# Antibody Fv design against anti-sigma F factor antagonist

The target is the anti-sigma F factor antagonist from Jeotgalibacillus.

Target sequence: MACKVEAEIKGNILLLRMEGELDHHEVESIRSELTQLMDKNEIKHLVLNLSNLEFMDSSGLGLILGRYKSIQKAGGNVVLCSASPQVKRLFEMSGMFRILMVELSEERAFSRLGAVQ

Starting heavy (HC) and light (LC) chains, each numbered sequentially: VH: QVQLVQSGAEVKKPGASVKVSCKAFGYDFNFRPMHWVRQAPGQGLEWVGWIFPLKGSTNYAQKFQGRVTMTRDTSISTAYMELSRLRSDDTAVYYCARHSMRKSALDIWGQGTMVTVSS VL: DIQMTQSPSSVSASVGDRVTIACRASESKGNTLNWYQQRPGKAPQLLIYAISTLQSGVPSRFSGSGSGTDFTLTINSLQPEDFATYYCQQDDYYSSTFGGGTKLEIK

Computed backbone of the complex, before any changes:
Amino acid sequence: MACKVEAEIKGNILLLRMEGELDHHEVESIRSELTQLMDKNEIKHLVLNLSNLEFMDSSGLGLILGRYKSIQKAGGNVVLCSASPQVKRLFEMSGMFRILMVELSEERAFSRLGAVQ
Amino acid sequence: QVQLVQSGAEVKKPGASVKVSCKAFGYDFNFRPMHWVRQAPGQGLEWVGWIFPLKGSTNYAQKFQGRVTMTRDTSISTAYMELSRLRSDDTAVYYCARHSMRKSALDIWGQGTMVTVSS
Amino acid sequence: DIQMTQSPSSVSASVGDRVTIACRASESKGNTLNWYQQRPGKAPQLLIYAISTLQSGVPSRFSGSGSGTDFTLTINSLQPEDFATYYCQQDDYYSSTFGGGTKLEIK
């Protein structure tokens, strides 16, 4: 089960859409690519669309947290605009909803990030 | 190597509390739930609850609600289970066990901690 | 809450025998049924997860099957090291319930 990652940049906001399964085999390559992309484009905010991510394990959770910490250092925010049932349950159990902003769509996420800049 | 190492045996009087520790090695402690399971002498396994170390969220079996508290110290990769108002039928071996999200199962177990409650 | 009923509570068998252990759940939770082996004086160990998937290092003489609320663990060609107590468990991420156990004794 591979993980497909689509990235879209709008100003200083990075939108990530993930599909498939996010596990430890996928995490290291994704982390490296995201770090380069975020540094090159001076990314401050992150929008996550995980609606097509059918599964996430502990290493995937660590990836998301690592990105959150980087964004927090830049004074930015991470917004979750969608997630599958399994990923939502994991975020509930782990307490991730205490640190992620949640919106109903990518459009609302971008709007919200514009209001807090 | 992944392993869980628990604190030593405890002897307690009825009405007291006990706190058992479970130190994790060889994996990222913060991102996997830790379960506690007990086994009275000659009896089966009984689930007590879990803690998710990242933010310390917990879920307890109804039987233990109000008497059990699970905590952790992420700086030393250690989970704790405290059981209060002990009674003789709390005498058991208490195990910690790591949960695997992909397996939806307890894949690594500690060696167990014997807690004896007697007057 | 889910109730898990295991049968038999104990079974005696000889080396080489085929042994079947049953587990019944009070309600269905999909493919979240696991089996654990506990040898005398030792902690339990994961044997089978997701009904039929063998944990790494578990011999192929072990197999799991079932669906809905009825599940079985089968040991083909019983070996001396299989003398243990076996527990089924249902896990739904949020909570866990164990069966009462089946003690396997060698004749």

All structures and outcomes here are computed predictions, and real binding may differ.

## 1. HC F31L

HC F31, in CDR-H1, lies against target S58, L61, G62 and L65. With leucine in its place, predicted affinity rises sharply, and the variant becomes the working design. L31 touches only S58 and L61. The smaller hydrophobic side chain probably fits this helix face more comfortably than the ring, despite covering less of it.

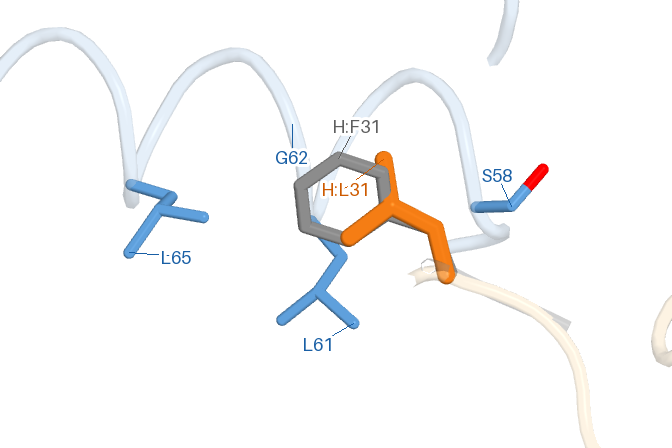
HC F31L, with the old side chain gray, the new one orange, and target S58, L61, G62 and L65 blue. In every panel, a dashed line is a polar contact in that particular model; the discussion ignores those that don't recur across predictions.

## 2. HC L31I/R102L

HC L31 contacts target S58 and L61, while HC R102, in CDR-H3, forms salt bridges with target E21 and D23 and rests on F55. The pair is far inferior by the score and is dropped. No reliable pose emerges. Leucine cannot pair with the acidic residues, a likely cost, though isoleucine's branching may also contribute.

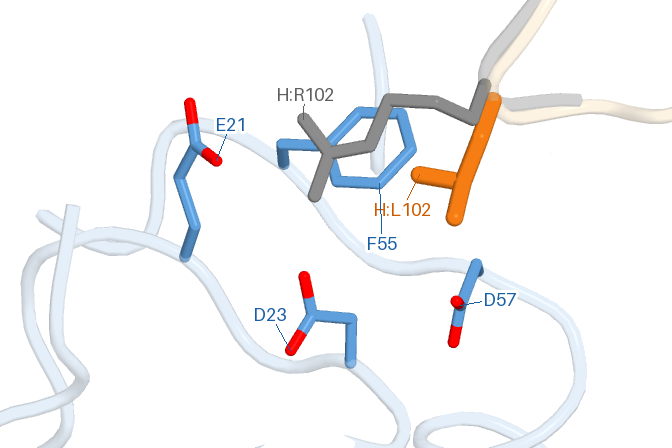
HC R102L overlaid on the earlier pose, with target E21, D23, F55 and D57.

## 3. HC K55Q/M101R

HC K55, in CDR-H2, touches target G95, and HC M101, in CDR-H3, meets target D57, S58 and L90. Predicted affinity falls steeply, so neither edit is kept. The binder's placement becomes uncertain. Arginine may be too polar to lie against L90, but its effect cannot be separated from the loss of lysine.

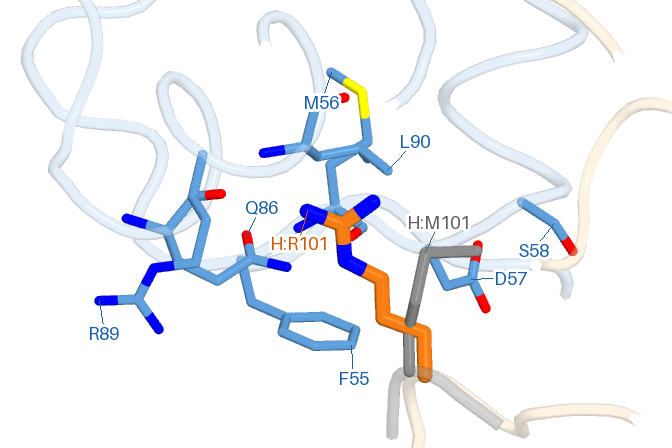
HC M101R overlaid on the earlier pose, near target F55, D57, S58, R89 and L90.

## 4. HC S100D

HC S100, in CDR-H3, has no steady contact with the target. Predicted affinity is essentially unchanged, and serine stays. Aspartate makes no lasting contact either, which may be why the added charge is tolerated.

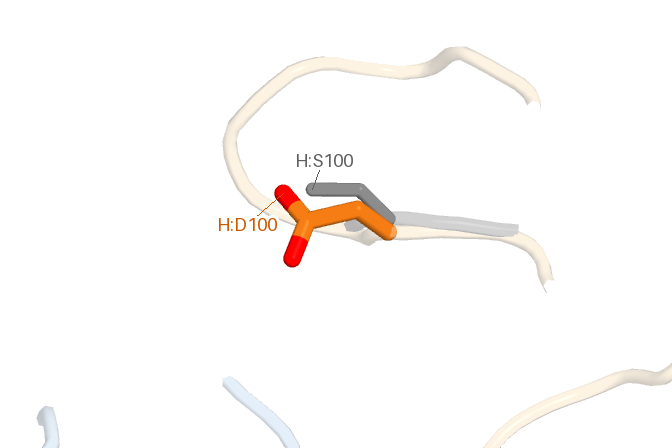
HC S100D, with no target residue near enough to draw.

## 5. HC R102N

This edit replaces only the arginine that engages target E21, D23 and F55. The result is much inferior by the score, and the working design keeps R102. The variant has no dependable pose. Asparagine is polar but short and neutral, which suggests that this site needs positive charge, reach or both.

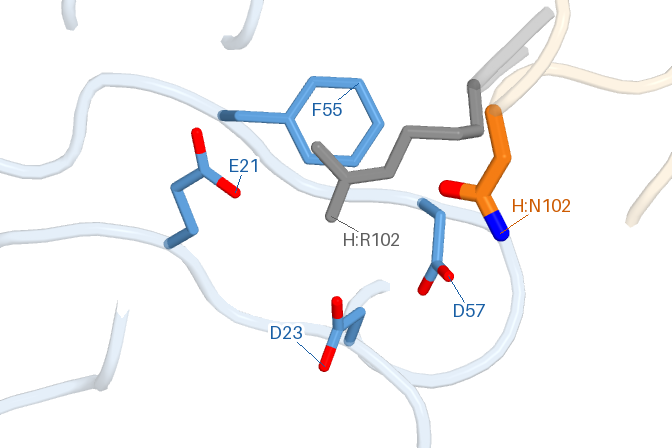
HC R102N overlaid on the earlier pose, with target E21, D23, F55 and D57.

## 6. LC Y94F

In the working design, LC Y94 of CDR-L3 leans on target R89 and hydrogen-bonds to E92. The variant is about level by the score and is not adopted. Phenylalanine keeps the R89 contact and loses the hydrogen bond, so the hydroxyl appears to add little.

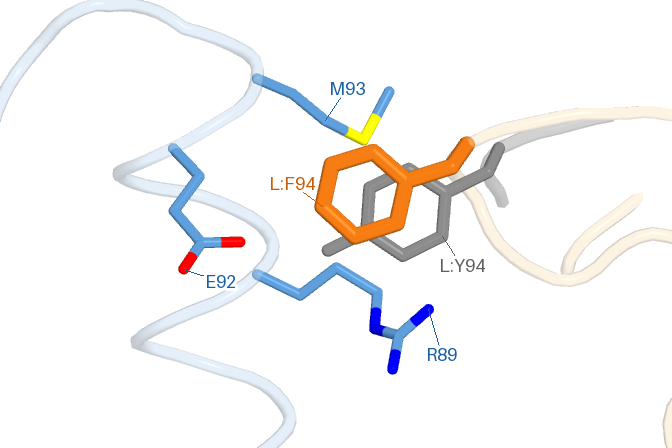
LC Y94F beside target R89, E92 and M93.

## 7. HC W50M/LC Y94D

HC W50, in CDR-H2, presses on target M93, while LC Y94 contacts target R89 and E92. Replacing both rings brings a large fall in predicted affinity, and the edits are discarded. The complex cannot be placed with confidence. Methionine may cover M93 less well, and aspartate may be repelled by E92, but neither edit is tested alone.

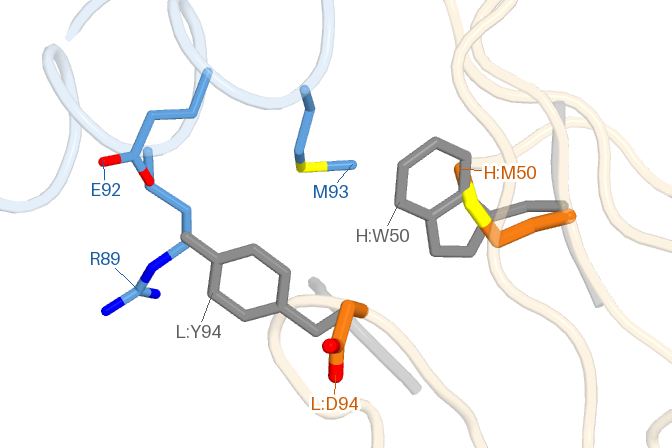
HC W50M/LC Y94D overlaid on the earlier pose, with target R89, E92 and M93.

## 8. HC L31T/LC Y94F

HC L31 sits against target S58 and L61, and LC Y94 against target R89 and E92. Predicted affinity falls a long way, leaving the working design as it was. The new contacts are uncertain. Since Y94F alone is neutral in step 6, L31T is the likely cause: threonine is shorter and more polar than leucine, and probably a poorer partner for L61.

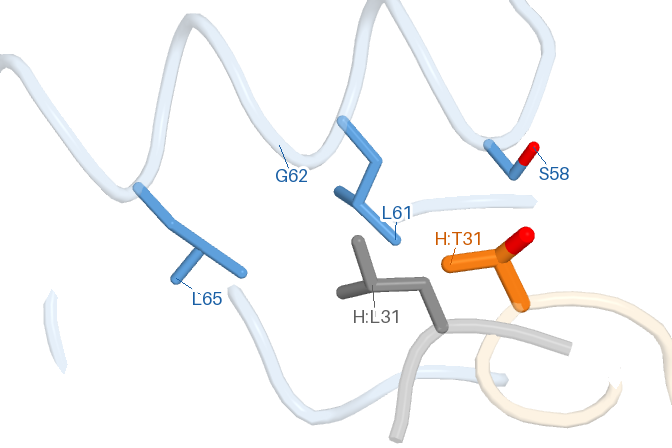
HC L31T beside target S58, L61, G62 and L65.

## 9. HC R102I

Isoleucine replaces the arginine that pairs with target E21 and D23 and touches F55. By the score this variant is far inferior, and it is set aside. No trustworthy pose is found. A hydrophobic side chain might suit F55, but apparently cannot make up for the salt bridges.

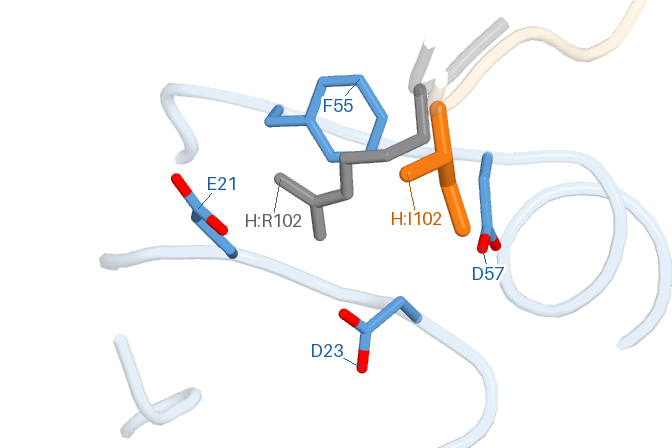
HC R102I overlaid on the earlier pose, with target E21, D23, F55 and D57.

## 10. HC F52S

HC F52, in CDR-H2, nestles among target L61, L90, M93 and S94. Predicted affinity falls heavily with serine, so F52 remains. The model no longer settles on a pose. A small polar side chain would presumably leave this largely hydrophobic patch unfilled.

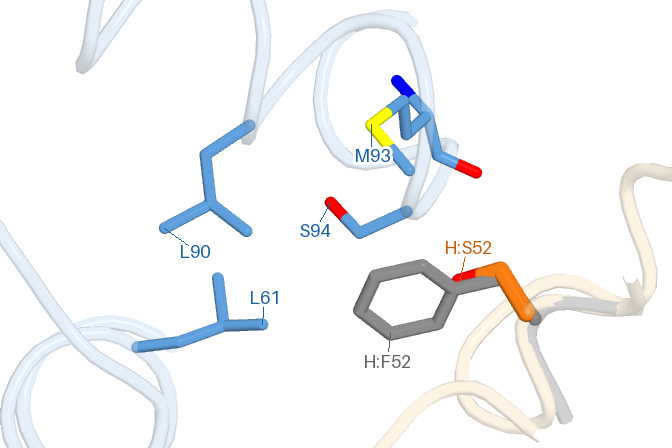
HC F52S overlaid on the earlier pose, with target L61, L90, M93 and S94.

## 11. HC K55N

HC K55 rests on G95 in a target loop. Asparagine proves much inferior by the score and is not carried forward. Its pose is unreliable, and lysine's modest contact does not explain so large a loss. Length or charge may matter, as glutamine in step 3 also gives up both.

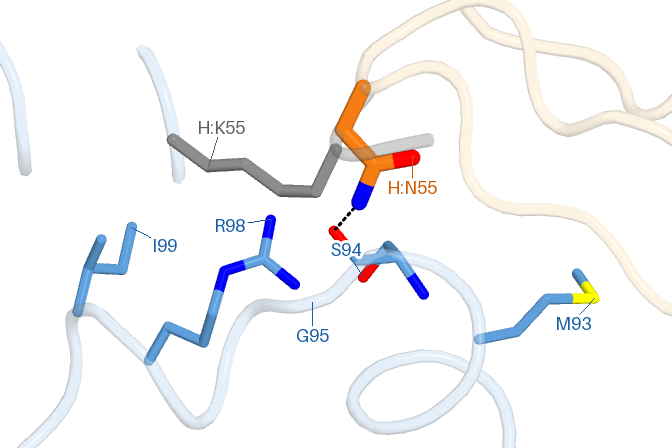
HC K55N beside target M93, S94, G95, R98 and I99.

## 12. HC L31P/F52L

Both residues touch target L61, with HC L31 also reaching S58 and HC F52 reaching L90, M93 and S94. There is a steep fall in predicted affinity, and both edits are dropped. No clear binding mode remains. Proline may distort CDR-H1, and leucine may fill the hydrophobic patch less fully than the ring; either or both could be responsible.

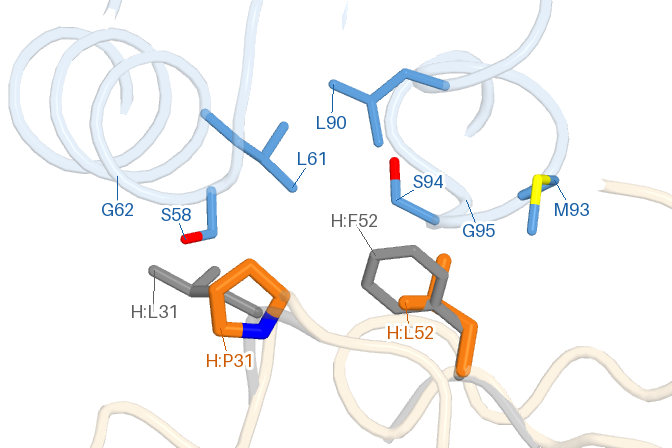
HC L31P/F52L overlaid on the earlier pose, near target S58, L61, L90, M93 and S94.

## 13. HC S57Q

HC S57, in CDR-H2, hydrogen-bonds to the backbone of target M93. Predicted affinity rises with glutamine, which enters the working design. Q57 trades that bond for packing against M93 and a hydrogen bond to target R98, while LC Y93 loses its M93 contact. The gain plausibly comes from the longer side chain reaching R98.

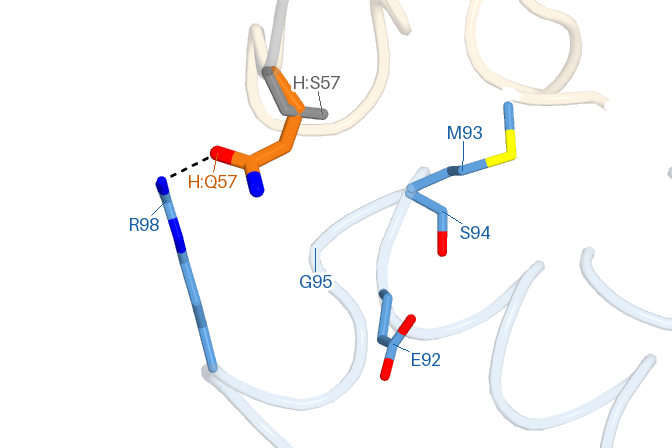
HC S57Q beside target E92, M93, S94, G95 and R98.

## 14. HC Q57L/H99F

HC Q57 contacts target M93 and R98, whereas HC H99, in CDR-H3, has no stable target contact. The pair is superior by the score, and both edits are kept.

L57 lies against target G95 and R98 without the hydrogen bond, and F99 still makes no steady contact. Elsewhere, HC P33 gains contact with target M93, HC L54 with target L65, and HC M101 with target F55. Leucine may suit the aliphatic stem of R98, and phenylalanine may adjust the binder's loops from within, but neither edit can be credited alone.

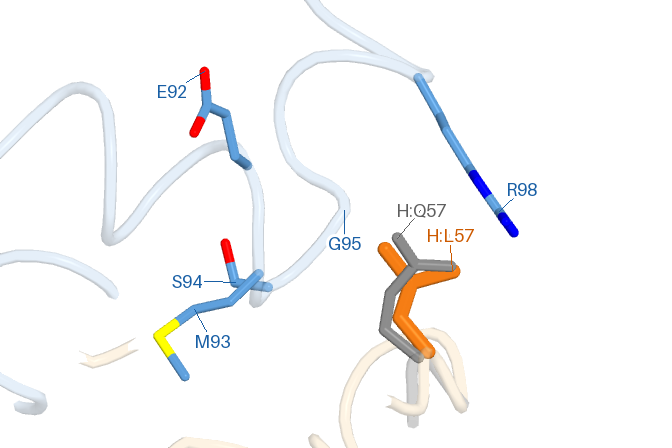
HC Q57L beside target E92, M93, S94, G95 and R98.

## Final design

The best design overall carries HC F31L/S57L/H99F. It is far superior to the start by the score, and its interface is predicted with confidence.

Final sequences: VH: QVQLVQSGAEVKKPGASVKVSCKAFGYDFNLRPMHWVRQAPGQGLEWVGWIFPLKGLTNYAQKFQGRVTMTRDTSISTAYMELSRLRSDDTAVYYCARFSMRKSALDIWGQGTMVTVSS VL: DIQMTQSPSSVSASVGDRVTIACRASESKGNTLNWYQQRPGKAPQLLIYAISTLQSGVPSRFSGSGSGTDFTLTINSLQPEDFATYYCQQDDYYSSTFGGGTKLEIK

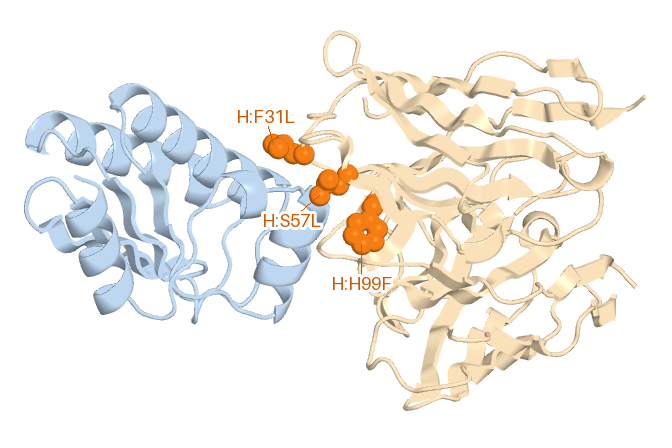
The final complex, with the target pale blue, the binder pale orange and the HC F31L/S57L/H99F side chains as orange spheres.

## What this target wants from a binder

The predictions favor hydrophobic cover over target L61, L90 and M93, together with a long, positive side chain at target E21 and D23. HC F52 and HC R102 fill these roles, and single edits support both. HC P33, W50 and M101 add nearby packing, though their individual importance is untested.

At HC 31, leucine is preferred to the bulkier phenylalanine. Near target G95 and R98, the predictions favor lysine at HC 55 and more reach than serine offers at HC 57: glutamine, or better still leucine combined with HC F99. The light chain supplies aromatic rings, with LC Y93 on target Q86, R89 and M93, and either tyrosine or phenylalanine at LC 94 against R89.

The predictions argue against neutral residues at HC 102, serine at HC 52, asparagine at HC 55 and probably threonine at HC 31. They also disfavor HC L31I, L31P, W50M, F52L, K55Q and M101R and LC Y94D, but only as members of paired edits.